# Fitting a nanobody to a Streptomyces Ig-like domain-containing protein

How does a binder grip a surface where aromatic rings and charged groups sit beside glycine-rich loops that offer little but backbone? This site on an Ig-like domain-containing protein from Streptomyces poses that problem.

Target sequence: MLTAARTGTKGAAAAVLAAGLLLSPGFTSSARAADSAPCTPDRNYPGTFLCRIWGSNVNLRSAPDPHAPVSATSPAGGVLRVQCQVRGGRATYGDYWHTWWVKTPAVGMAKSAYMSEIFLVGGGNDEPDSGLPNC

Starting nanobody: QVQLQESGGGLVQAGGSLRLSCAASGSNFSIRIMGWYRQAPGKQRELLASIFGNGFTEYADSVKDRFTISRDNAKNTVYLQINSLKPEDTAVYYCNSRDPKYTGSDYDYWGQGTQVTVSS

Structure prediction before any mutation:
């Protein structure tokens, strides 16, 4: 189980600009927008979305609750296909916490599972992903 | 709270290679998004590569066939292998550490840089 603490701010303080002597051409602007990296529609599988995740072997659970049984783990490669998001039990990990969960689509004989939104890149604590519909 | 120290720069002949290292102090290295940037005299600083704690990597198009980013979470160190060096690669190379969830001065950190000079 993960424990998170509140971090005081979401988004850049003026000090990002002090470190922002890094305004190079290329990827610099994209990297600074990490807290606004919503899940995006998957053109190959309509009705689903691709979410960038930052953890390894992250638990996928049978219900959107940190006490629900683990039914799978996140795939390698740092991307998870999801269907929607739902509010559920409060999960914690270090200083991070969330009550929102993403739901994976059922595929063949594999049932839907749920991952805490703690592990979505960006978004801070307890804000739902702006790119996902509610379940 | 996070301090970063680059090393491994120096003078190298065109066509040569260098391996840059960035040692990180502070907690939670394994979850940080680490990156390498460079800045040549008179030019803006540019992102070259980034690597997530889970190993996922991204590269600038200009370098993706010559540069390789990697990390060793046990040593709190990120590396940039730079191959087939050209005089145009001459720059100060900087290491960067970012939080996967938050941005701002309390979450983003920079090293002091290491000079790479490529002679013809």

All structures and binding changes here are computational predictions, unconfirmed by measurement. Numbering is sequential along each chain, with no antibody scheme. Each candidate is built on the running best, initially the starting nanobody.

## 1. Candidate I31T

Binder I31, in CDR1, rests against target W54 and Y96. If the binder takes on I31T, its engagement is predicted to be impaired. The pose shifts, and threonine keeps target W54 but loses Y96. A smaller, more polar side chain may cover these rings less well.

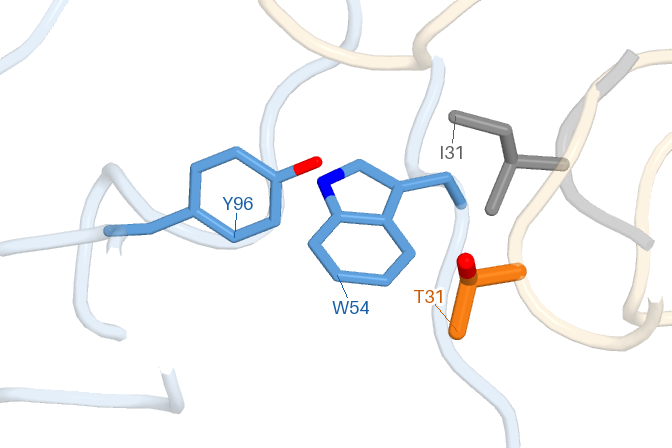
I31T near target W54 and Y96, with the old side chain gray, the new one orange and target residues blue. These views use one predicted model apiece and draw its polar contacts as dashes; the text goes by what most predictions agree on, which may be fewer bonds.

## 2. Candidate R98E/T103I/G104S

In the binder's CDR3, T103 grazes target D35, while R98 and G104 have no steady partners. The predicted verdict is strongly detrimental, and no reliable pose emerges. Reversing a charge near acidic target D35 could be responsible, but the mutations cannot be separated.

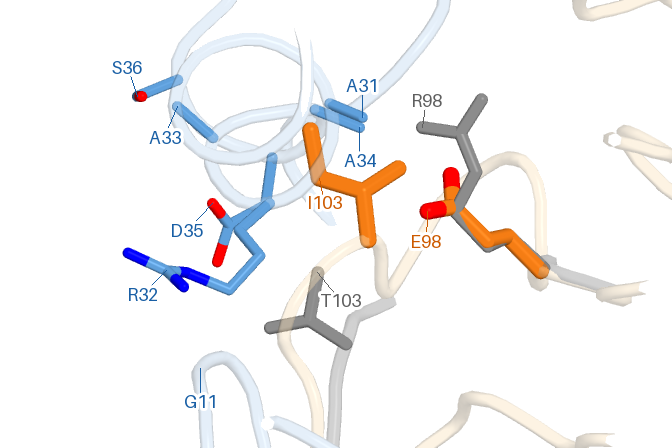
T103I and R98E laid onto the earlier pose, near target R32, A34 and D35.

## 3. Candidate Y102S

Binder Y102, in CDR3, lies against target Y96 and G124 and hydrogen-bonds to N125. The Y102S variant is expected to bind about as well as the running best, and is not kept. Serine makes a backbone hydrogen bond with target G123, while binder T103 moves against target Y96. These contacts may compensate for the missing ring.

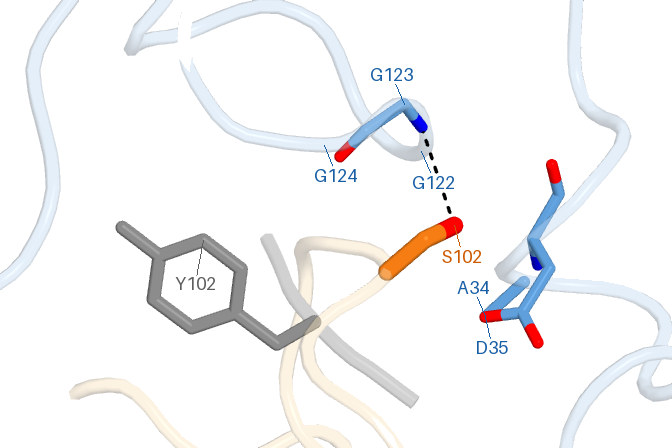
Y102S near target G122, G123 and G124, with the old binder laid onto the new pose.

## 4. Candidate K101S/Y102T

This candidate changes binder Y102 and its CDR3 neighbor K101, which touches target Y96, I118, G122 and G124 and hydrogen-bonds to the backbone of E117, L120 and G122. Predicted binding is far worse than that of the running best, with no dependable pose. Lysine's ammonium group suits clustered backbone carbonyls, so its loss is the likelier cause, although it is not tested alone.

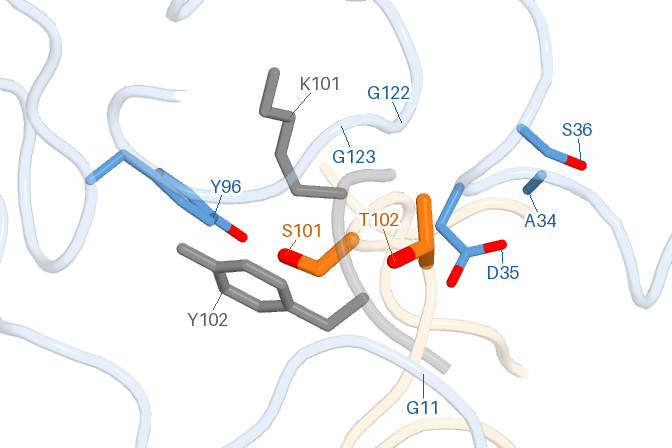
K101S/Y102T laid onto the earlier pose, near target Y96, G122 and G123.

## 5. Candidate I31L

Leucine rearranges the branching of binder I31, which touches target W54 and Y96. With I31L, engagement is expected to weaken. The contact with target Y96 again disappears, although binder R98 gains a salt bridge to target D35. Since leucine is also hydrophobic, shape may matter here.

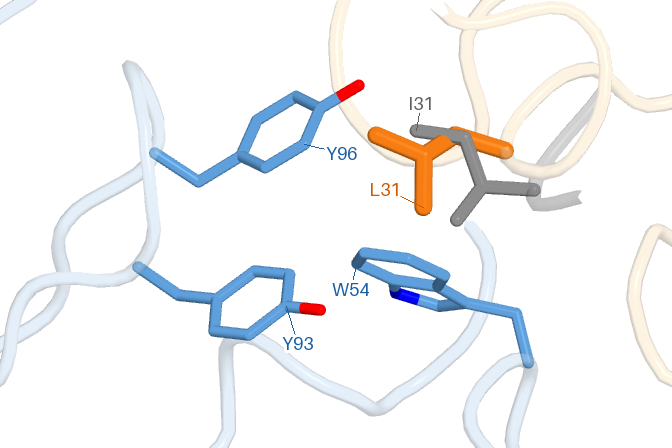
I31L near target W54, Y93 and Y96.

## 6. Candidate F56G

Binder F56, in CDR2, leans on target R52 and G77. The computed verdict on F56G is beneficial, making this the running best. Glycine only brushes those residues, and binder I31 loses target Y96, so that contact is apparently dispensable. The contacts do not explain the gain; less bulk or more backbone freedom may let CDR2 settle.

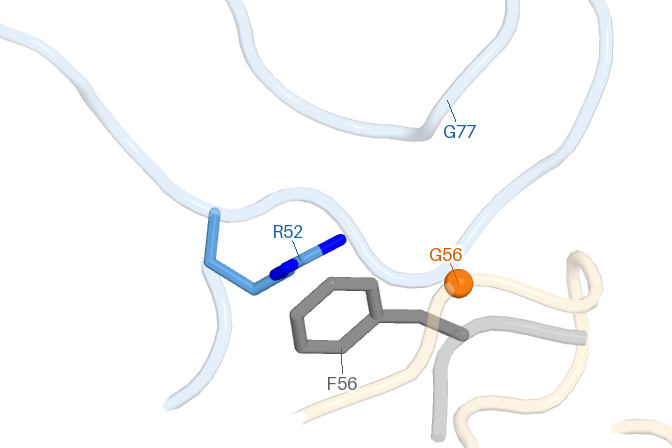
F56G near target R52 and G77.

## 7. Candidate S27I/S97V/R98L

Binder S27 in CDR1 and S97 in CDR3 lack steady contacts, while R98 now forms a salt bridge with target D35. This variant is predicted to bind far less avidly than the running best. It cannot be placed reliably. Losing the salt bridge or disturbing the loops with hydrophobic residues could each contribute.

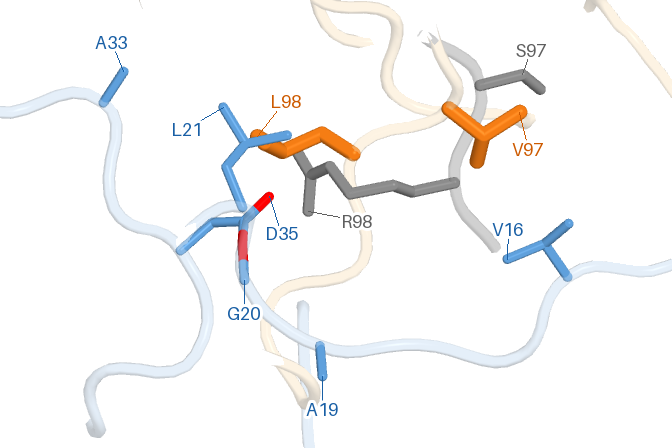
R98L and S97V laid onto the earlier pose, near target L21, A33 and D35.

## 8. Candidate E58D/Y102A/G104N

Binder E58, in CDR2, pairs with target R52. Binder Y102 touches target Y96, G124 and N125, and binder G104 has no steady partner. Predicted binding is better than that of the running best, and all three mutations carry forward.

The shorter D58 retains the salt bridge, and N104 stays unengaged. Like serine earlier, A102 bonds through its backbone to target G123 while binder T103 meets target Y96. That arrangement was neutral with serine, so it may not explain the whole gain.

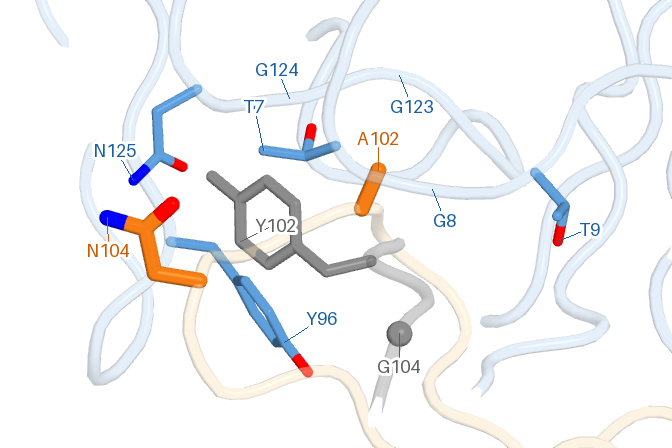
Y102A and G104N near target Y96, G123 and N125.

## 9. Candidate D58E/R98G/A102Y

Two reversions accompany a CDR3 glycine. Beforehand, binder D58 pairs with target R52, binder R98 contacts target A34 and D35, and binder A102 bonds to target G123. With these mutations, engagement is expected to be impaired.

E58 keeps its salt bridge and Y102 reaches target D95, Y96 and N125, but G98 has no steady contact and binder T103 leaves target Y96. The reversions, the lost arginine or both may be responsible.

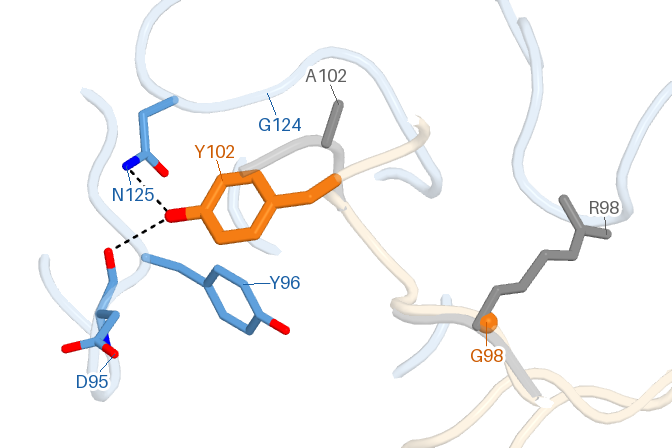
A102Y and R98G with target D95, Y96 and N125, the old binder laid onto the new pose.

## 10. Candidate I33W

Binder I33, in CDR1, only skims target V121. The predicted effect of I33W is severely detrimental. Tryptophan reaches target A33 and A34, but the pose shifts and binder N54 loses its packing against target G55. The bulky ring may push the binder out of a better fit.

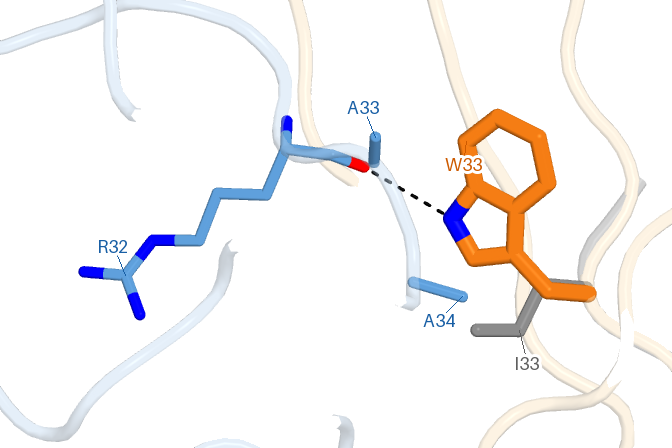
I33W near target R32, A33 and A34, with the old binder laid onto the new pose.

## 11. Candidate R98K/D106S

In CDR3, binder R98 touches target A34 and pairs with D35, while binder D106 grazes target G8 and R32. This variant is predicted to bind more avidly than the running best, and replaces it. K98 merely brushes target A34, and S106 lightly meets target G8 and T9. These contacts leave the gain unexplained, but suggest that the salt bridge to target D35 is optional.

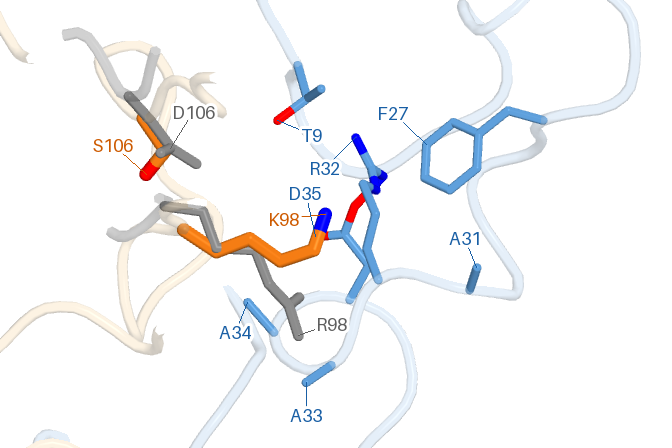
R98K/D106S near target T9, R32, A34 and D35.

## 12. Candidate F52G/A102Y/N104T

Binder F52, in CDR2, sits against target R52 and V121. In CDR3, A102 bonds to target G123 and N104 grazes target K10. Modelled binding falls far below that of the running best, with no trustworthy pose. Removing the phenyl ring plausibly leaves a gap, though the accompanying mutations may share the blame.

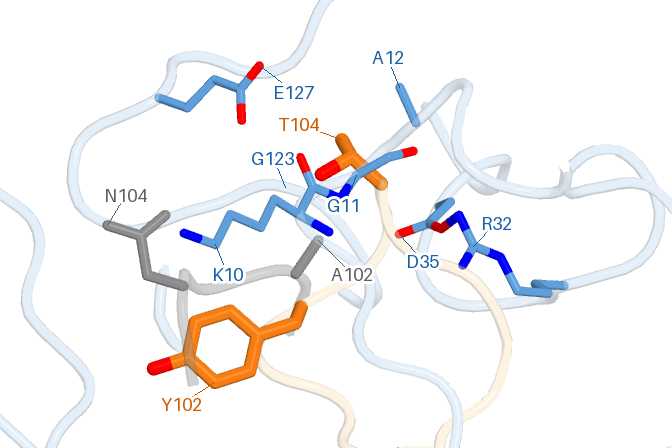
A102Y and N104T laid onto the earlier pose, near target K10 and G123.

## 13. Candidate G56L

Binder G56 makes only glancing contact with target R52 and G77. If it becomes leucine, engagement is predicted to suffer. Leucine presses against target R52 and the pose shifts. Both phenylalanine and leucine trail glycine here, suggesting that this position favors smallness or flexibility over extra packing.

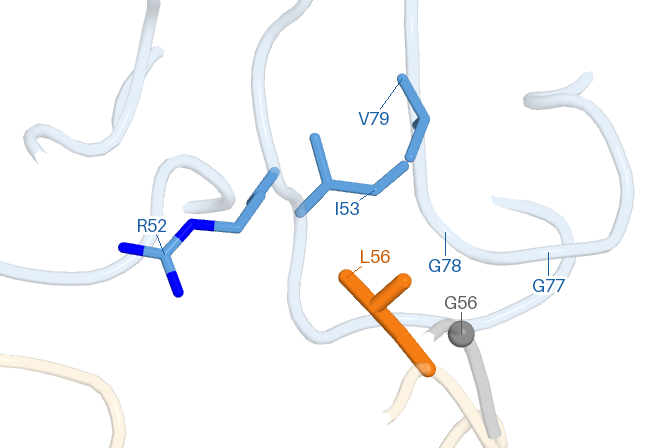
G56L near target R52, I53 and G77.

## 14. Candidate K98E/A102Y/Y107S

Within the binder's CDR3, K98 brushes target A34, A102 bonds to target G123, and Y107 lies against and hydrogen-bonds to target R6. The computed verdict is detrimental.

E98 gains hydrogen bonds to the backbone of target A33 and A34, and Y102 reaches target D95 and Y96. However, S107 loses target R6, the bond to target G123 disappears, and binder T103 leaves target Y96. Together these losses may outweigh the gains.

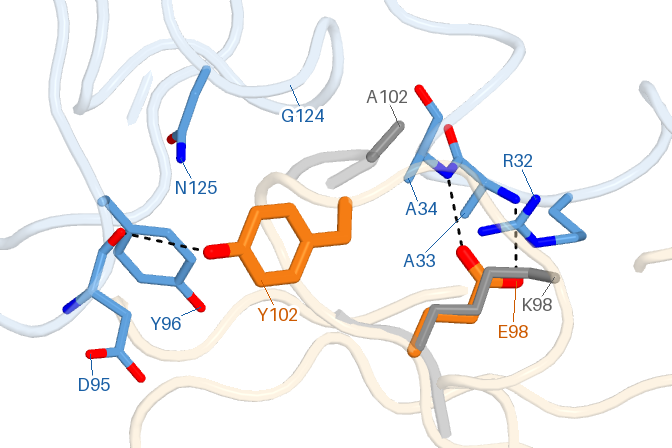
A102Y and K98E near target A33, A34, D95 and Y96.

## 15. Candidate D99F/S106Y/D108W

Aromatic residues enter the binder's CDR3, where D99 hydrogen-bonds to target Y96, S106 skims target G8 and T9, and D108 pairs backbones with target T7. This variant is expected to bind much less avidly than the running best. F99 scarcely reaches target Y96, Y106 grazes target R6 and R32, and W108 trades target T7 for D35. Lost hydrogen bonds and added bulk are both plausible causes.

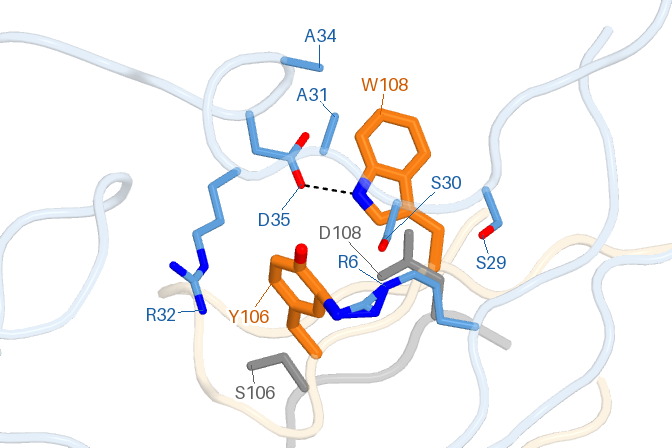
D108W and S106Y near target R6, R32 and D35.

## The overall best design

Candidate 11 is the overall best. It carries F56G/E58D/R98K/Y102A/G104N/D106S and is predicted to bind far better than the start, with a confidently modelled interface.

Final sequence: QVQLQESGGGLVQAGGSLRLSCAASGSNFSIRIMGWYRQAPGKQRELLASIFGNGGTDYADSVKDRFTISRDNAKNTVYLQINSLKPEDTAVYYCNSKDPKATNSSYDYWGQGTQVTVSS

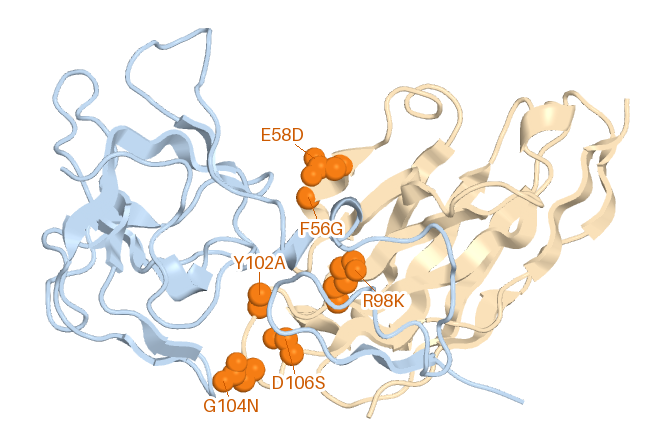
The final complex, with the target pale blue, the binder pale orange and side chains that differ from the start as orange spheres.

## What this target wants

The predictions favor a CDR3 that hydrogen-bonds to exposed backbone. Binder K101 engages target E117, L120 and G122, while the backbones of binder P100 and a small residue at 102 meet target G122 and G123. Polar D99 bonds to target Y96. Farther along, binder Y107 through W110 hold target A4 through T7 by aromatic packing and hydrogen bonds.

Around target R52 and W54, the favored binder has isoleucine at 31, phenylalanine at 52, hydrogen-bonding asparagine at 54, glycine at 56 and an acid at 58. Of these, only 31 and 56 are tested by single mutations.

The predictions argue against tryptophan at 33 and bulky hydrophobic residues at 56. Less directly, they discourage removing binder F52, K101 or Y107, or crowding CDR3 with aromatics. Added contacts alone do not ensure better predicted binding.